# Fitting a helical minibinder to a ferredoxin surface

How do you cover a surface where greasy side chains sit among histidines and charged groups, without burying something polar that has no partner? That was the problem posed by this site, built from loops, strands and a little helix, on the non-heme iron oxygenase ferredoxin subunit of an Acidobacteriota bacterium. Every structure and binding outcome here came from computation, and none was measured.

Target: MPFVPALPLSALPEGERVGIRLGGHEIVLFRVDGRIHAFEDRCPHLGARLSEVGHVRAGTVICVLHCAKFDLETGRVLAIPAEEDLVRFATRVVGGTIEVELGD

Starting minibinder: GLRERLARLLKALFHIAYYKNDDEWEEALKEAKEFAKELNEILSNPEEASKYSPEELEEIRKLRKQFKDSLEDMIDIFPEYKDDIEEVLRAL

Predicted complex (target, then binder):
Amino acid sequence: MPFVPALPLSALPEGERVGIRLGGHEIVLFRVDGRIHAFEDRCPHLGARLSEVGHVRAGTVICVLHCAKFDLETGRVLAIPAEEDLVRFATRVVGGTIEVELGD
Amino acid sequence: GLRERLARLLKALFHIAYYKNDDEWEEALKEAKEFAKELNEILSNPEEASKYSPEELEEIRKLRKQFKDSLEDMIDIFPEYKDDIEEVLRAL
């Protein structure tokens, strides 16, 4: 069972994002409309850290440095210039703690 | 091609806006206006449109939509450039 504790829910206010290192992964967490979304922090387009330059608007994650756009729910690439999907991780909140499901 | 030009242009516009590099902004904005006018001319002038296949014209329409959508996102992200971005939108 690969869910691992990431950080307290209270440490990620609504509408905010945070970068964490977890189990050898660099992960960005977004809190949007009460839900937690987790992705690999490194944008596949040009390597920018989404924890630093990720903007969420209308269900879209946008790397504001290079205009890479991805679906918030799936990580799927939505438009040029990006051509590759974000790596997405499942999340849950257990006992006030955000947990992230890391791959095998 | 037009796809590669749009990709390079969007990357530049966002990068320059993010770093607030006013010296580069005016040239990037000029390029954006010229590209918007080119897309609009192709799609609105039958003589120009006749130079492209139906499949190419559909791709060009998708590029115009992507450009418009990204410029609207840019207004939300960088509201200080709203007036300049709206000039590009008007050319589309």

The 92-residue binder started with helix 1 lying against target V64 through C67, I80 and P81. Helix 4 met target H55, R57, I62 and K69. Each trial was made on the incumbent, the best design up to that point, and compared with it.

## Trial 1: D69R and I77L

With D69R and I77L in helix 4, predicted affinity worsened. Binder D69 had only grazed target K69, while I77 had rested against target H55, I62 and V64. The variant could not be docked with confidence. Arginine near a lysine might be repelled, and leucine branches differently from isoleucine, but the effects could not be separated.

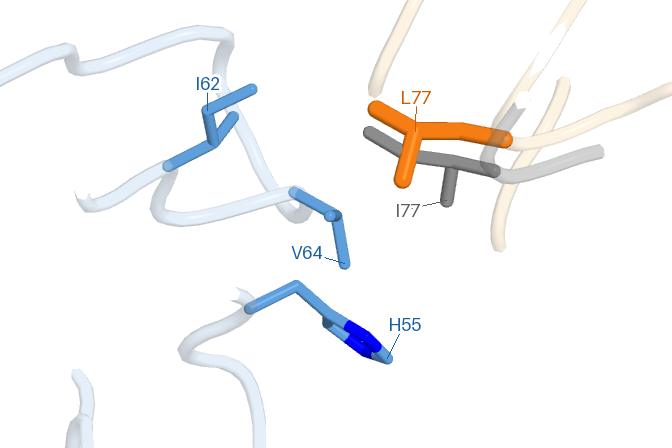
I77L beside target H55, I62 and V64, with the old side chain gray, the new one orange and target residues blue. Here and below, any dashes link polar atoms that lie close in one sampled model; the text counts only contacts that most of the models share.

## Trial 2: D76E

For this binder, D76E was predicted to be roughly binding-neutral. The longer acid in helix 4 kept its packing and salt bridge with target R57 but dropped a hydrogen bond to target H55. Binder Q66 also left target A79. Those lost contacts apparently mattered little, and the incumbent stayed.

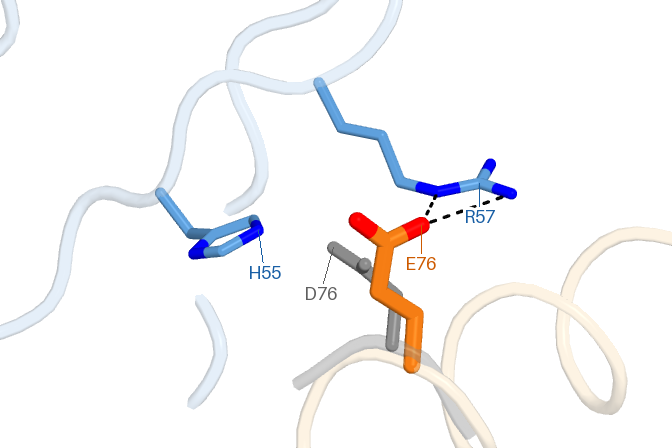
D76E with target H55 and R57.

## Trial 3: R3Y

The R3Y swap in helix 1 decreased computed affinity. Both side chains lay against target I80, and binder H15 even gained contact with target H66, so the contacts did not explain the drop. Losing the positive charge was one possible cause.

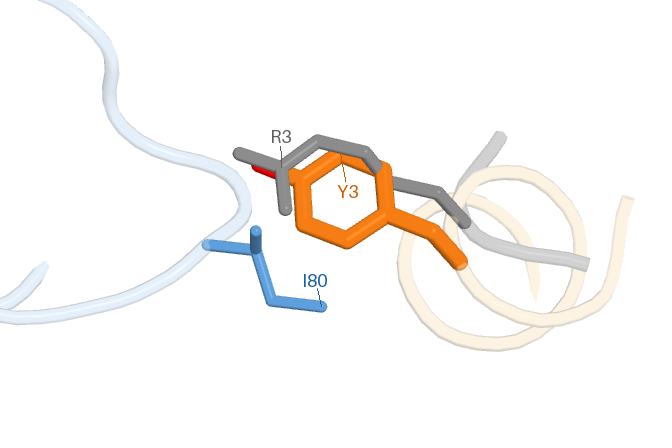
R3Y next to target I80.

## Trial 4: F14W and I77R

The binder was altered by F14W and I77R, and its modelled grip loosened greatly. F14, in helix 1, had covered target V64, H66 and C67, and I77 had shared V64. No reliable pose emerged afterwards. A larger ring could have crowded this patch, or a charge could have been costly against nonpolar carbon.

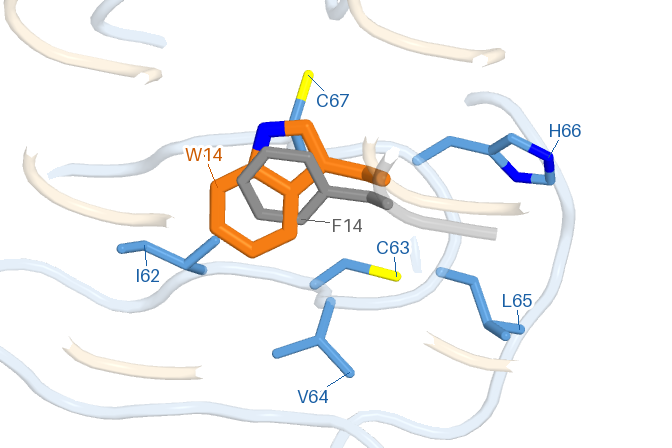
F14W and the target stretch from I62 to C67.

## Trial 5: K11Y

Against K11Y, the incumbent remained the better predicted binder. Tyrosine touched target L46 and H66 from helix 1, just as lysine had, while binder Q66 lost target A79. The stiff ring found no new partner and may have fitted less easily than a flexible chain.

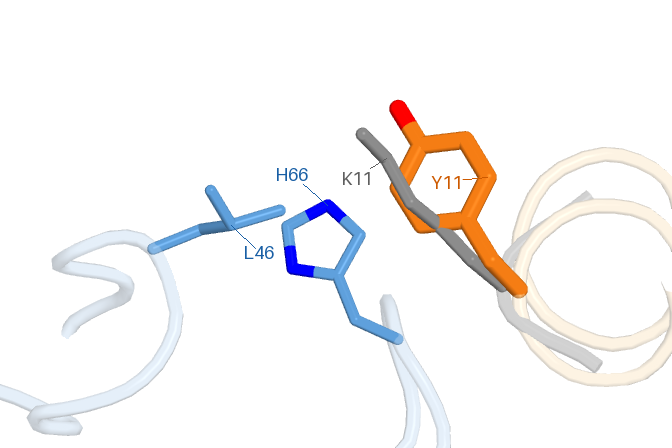
K11Y with target L46 and H66.

## Trial 6: F14W

As a variant of the incumbent, F14W alone was a weaker predicted binder. Tryptophan kept target V64, H66 and C67 and reached I62 too, but binder D76 lost its hydrogen bond to target H55. Touching more surface did not mean fitting better, and the wider ring may have nudged helix 4.

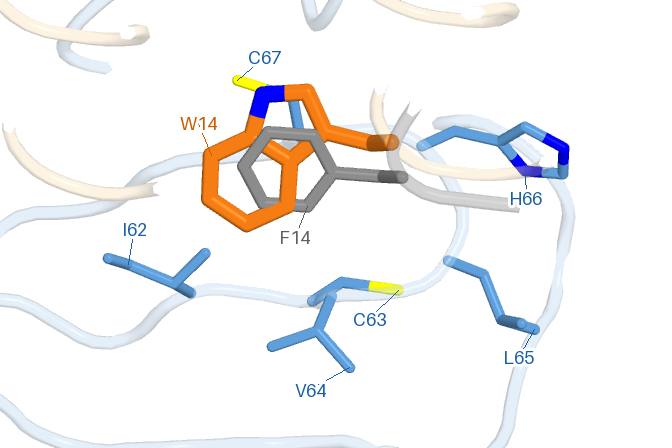
F14W against target residues I62 through C67.

## Trial 7: K11A

After K11A, predicted affinity was about maintained. Alanine still touched target H66 but no longer reached L46. Binder A7 shifted from target P81 to I80, while binder L6 and Y19 lost target I80 and L65, respectively. Lysine's length and charge seemed dispensable, though the incumbent was kept.

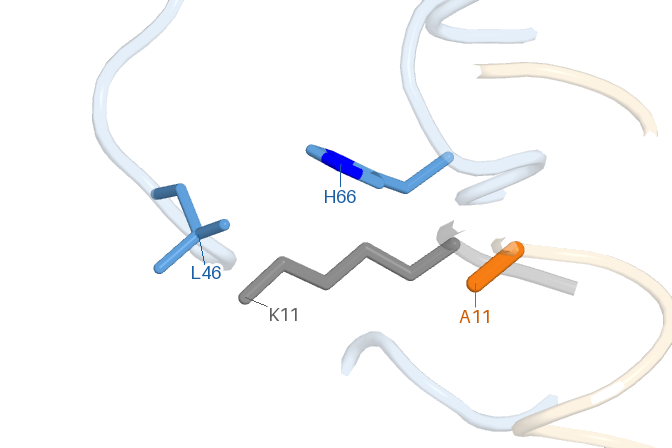
K11A near target L46 and H66.

## Trial 8: L6T

For this binder, L6T helped predicted binding, and it became the incumbent. Leucine and threonine both leaned on target I80 from helix 1. Threonine is shorter and more polar, which might have let the helix settle differently, but the contacts offered no clear reason for the gain.

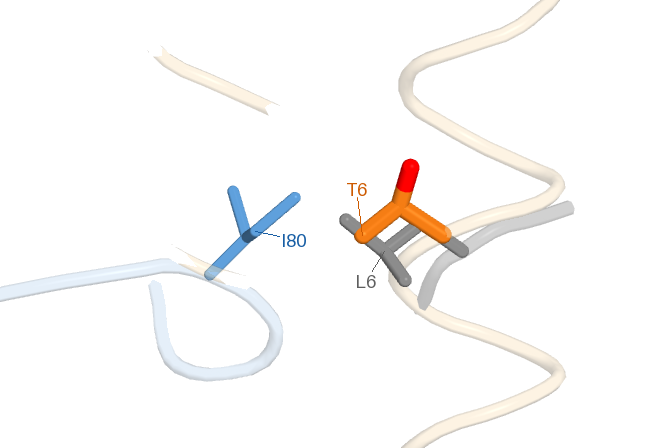
L6T beside target I80.

## Trial 9: D73T and I77L

Together, D73T and I77L in helix 4 sharply decreased computed affinity. Aspartate had formed salt bridges with target R57 and K69 and touched I62, whereas threonine only contacted and hydrogen-bonded to K69. Leucine kept target V64 but lost H55 and I62, and binder L10 came off target C67. Lost charge pairing and poorer packing were both plausible causes.

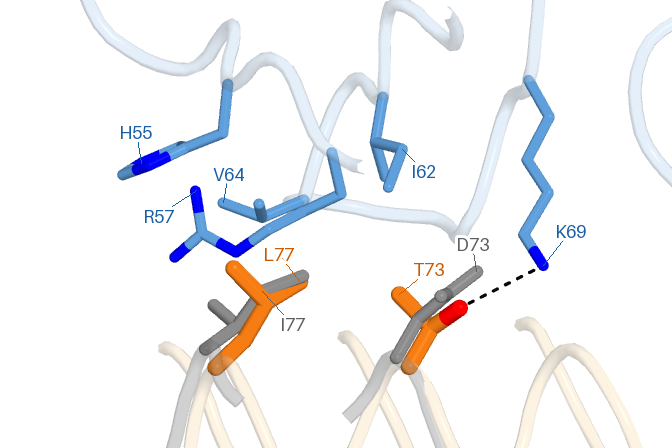
D73T and I77L facing target H55, R57, I62, V64 and K69.

## Trial 10: K11T and I77F

With K11T and I77F, the binder's modelled grip tightened greatly, and both swaps were carried forward. Lysine had been touching target P81 in the incumbent, while threonine sat against target H45 and H66. Phenylalanine kept target H55, I62 and V64 and added R57, although binder D73 lost target I62.

A flat ring can cover aliphatic side chains while lying against histidine or arginine, which made F77 an appealing explanation. Neither swap was tested alone, however, so the gain belonged to the pair.

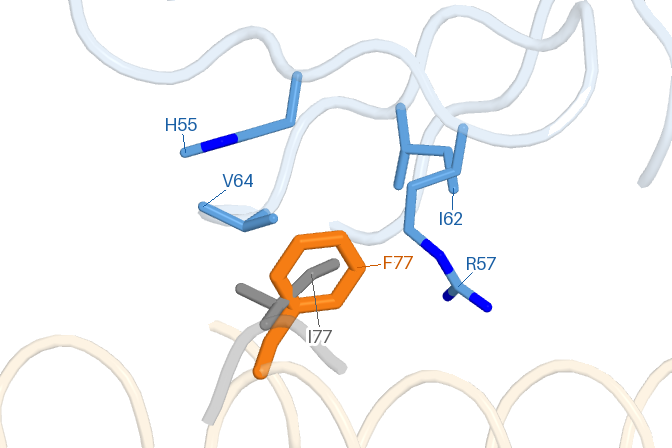
I77F among target H55, R57, I62 and V64.

## Trial 11: T6L and Q66N

Once T6L and Q66N went in, the variant outperformed the incumbent in the prediction and replaced it. Binder position 6 returned to leucine, still against target I80. In helix 4, glutamine's packing on target A79 gave way to a hydrogen bond from asparagine to the backbone of target I80.

The shorter amide may have had the right reach for that backbone. Since threonine had earlier beaten leucine, N66 was a plausible source of the gain, but the background had changed and nothing isolated it.

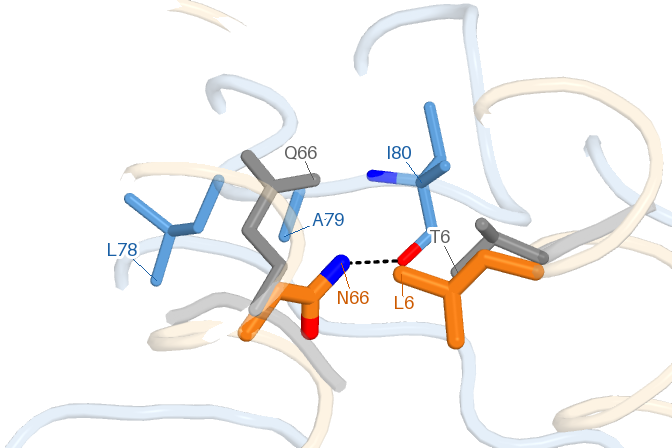
Q66N and T6L with target L78, A79 and I80.

## Trial 12: F14W

On the updated incumbent, F14W was a much weaker predicted binder. The ring still covered target V64, H66 and C67, and binder H15 gained a hydrogen bond to target H66. However, binder L10 lost target C67, and binder S70 lost its hydrogen bond to target K69. Again, tryptophan's bulk appeared to disturb contacts elsewhere.

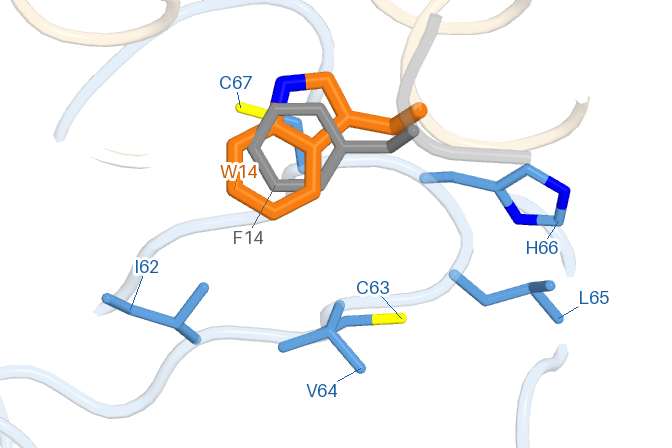
F14W alongside the target segment I62 to C67.

## Trial 13: A7L

With A7L in helix 1, predicted affinity worsened substantially. Alanine had sat against target I80 and P81, and leucine extended to E83 as well. Binder T11 traded packing on target H45 for a hydrogen bond, and binder H15 gained one to target H66. Despite those additions, leucine was probably too large where the helix ran close to the target loop.

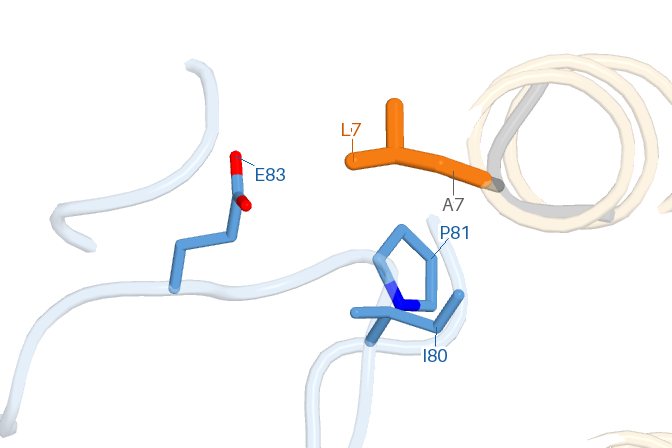
A7L against target I80, P81 and E83.

## Trial 14: D73Q and F77V

For this binder, D73Q and F77V strongly hindered predicted binding. Glutamine touched target I62 but gave up the salt bridge to K69. Valine retained only target V64, leaving H55, R57 and I62. Binder N66 gained a hydrogen bond to target K69, and binder T11 lost target H45. As in trial 9, charge pairing and coverage vanished together, so neither could take the blame alone.

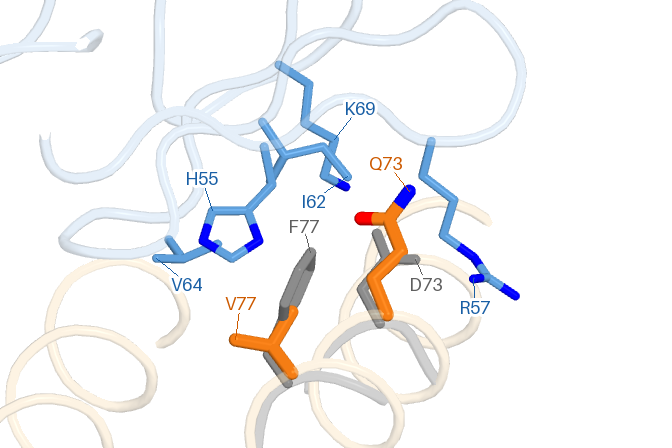
F77V and D73Q opposite target H55, R57, I62, V64 and K69.

## Trial 15: F14Y

The F14Y swap left computed affinity about unchanged, and the incumbent stayed. Tyrosine covered target V64, H66 and C67 just as phenylalanine had. The patch seemed to tolerate an added hydroxyl better than tryptophan's wider, fused rings.

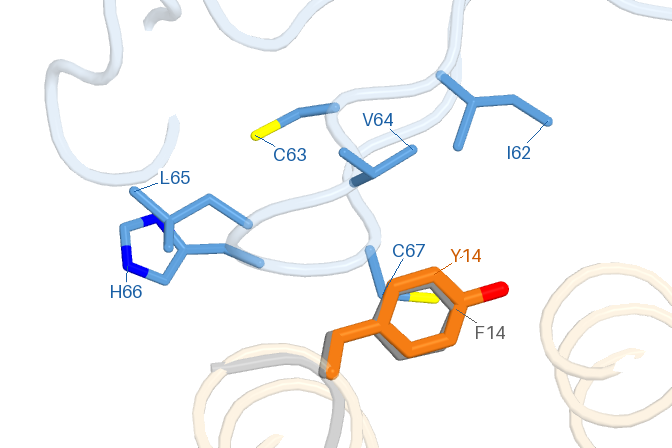
F14Y over target residues I62 through C67.

## Trial 16: F14K and F78W

F14K combined with F78W greatly loosened the modelled grip. Binder F14 had covered target V64, H66 and C67, while F78, in a binder loop, had only brushed V64. The variant had no trustworthy placement. Replacing a ring with a charged chain could have spoiled the patch, but the bulkier W78 might also have contributed.

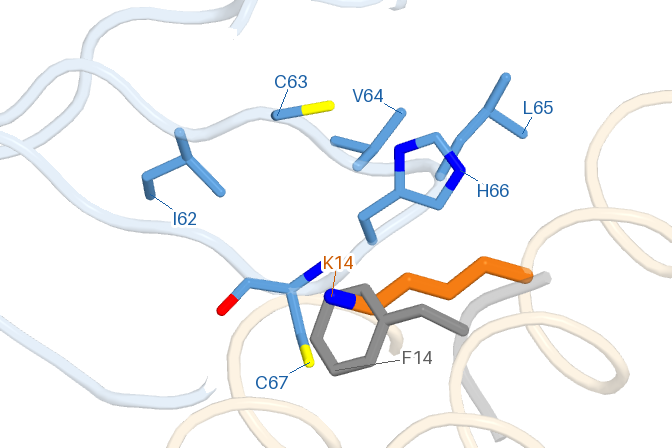
F14K with the target stretch I62 to C67.

## The resulting design

The best design overall came from trial 11 and differed from the start by K11T, Q66N and I77F. It was predicted to bind far better than the starting design, with a confidently modelled interface.

Final sequence: GLRERLARLLTALFHIAYYKNDDEWEEALKEAKEFAKELNEILSNPEEASKYSPEELEEIRKLRKNFKDSLEDMIDFFPEYKDDIEEVLRAL

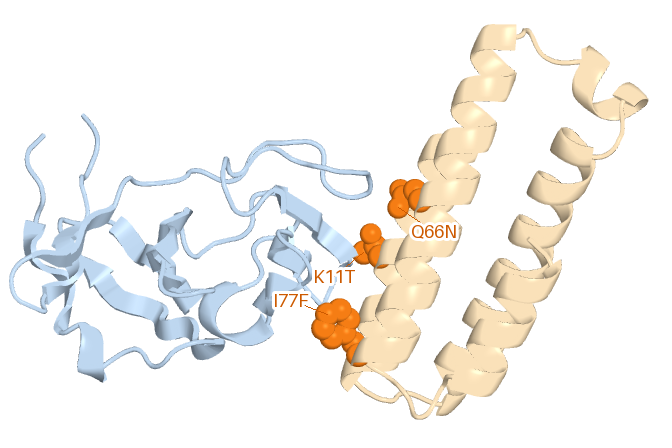
The whole final complex, with the target pale blue, the binder pale orange and side chains that differ from the start as orange spheres.

## What this target wanted

On binder helix 1, the predictions favored phenylalanine or tyrosine at position 14, over target V64, H66 and C67, and small alanine at 7, against target I80 and P81. Position 11 accepted short side chains. Position 6 worked with leucine or threonine, and arginine beat tyrosine at 3, ending in a salt bridge with target E83.

Other helix 1 contacts were never varied. Binder L10 lay on target C67 and P81, while Y18 and Y19 gathered around target L65, whose backbone hydrogen-bonded to that of binder H15.

On helix 4, the favored combination had phenylalanine at 77 across target H55, R57, I62 and V64, aspartate at 73 and serine at 70 facing target K69, and asparagine at 66 reaching the backbone of target I80. The evidence for positions 66, 73 and 77 came only from paired swaps, and 70 was untested.

The predictions argued most directly against extra bulk: leucine at binder position 7, tyrosine at 11 and tryptophan at 14. More tentatively, they disfavored positive charge at 14 or 77, leucine or valine at 77, and removing the acid at 73.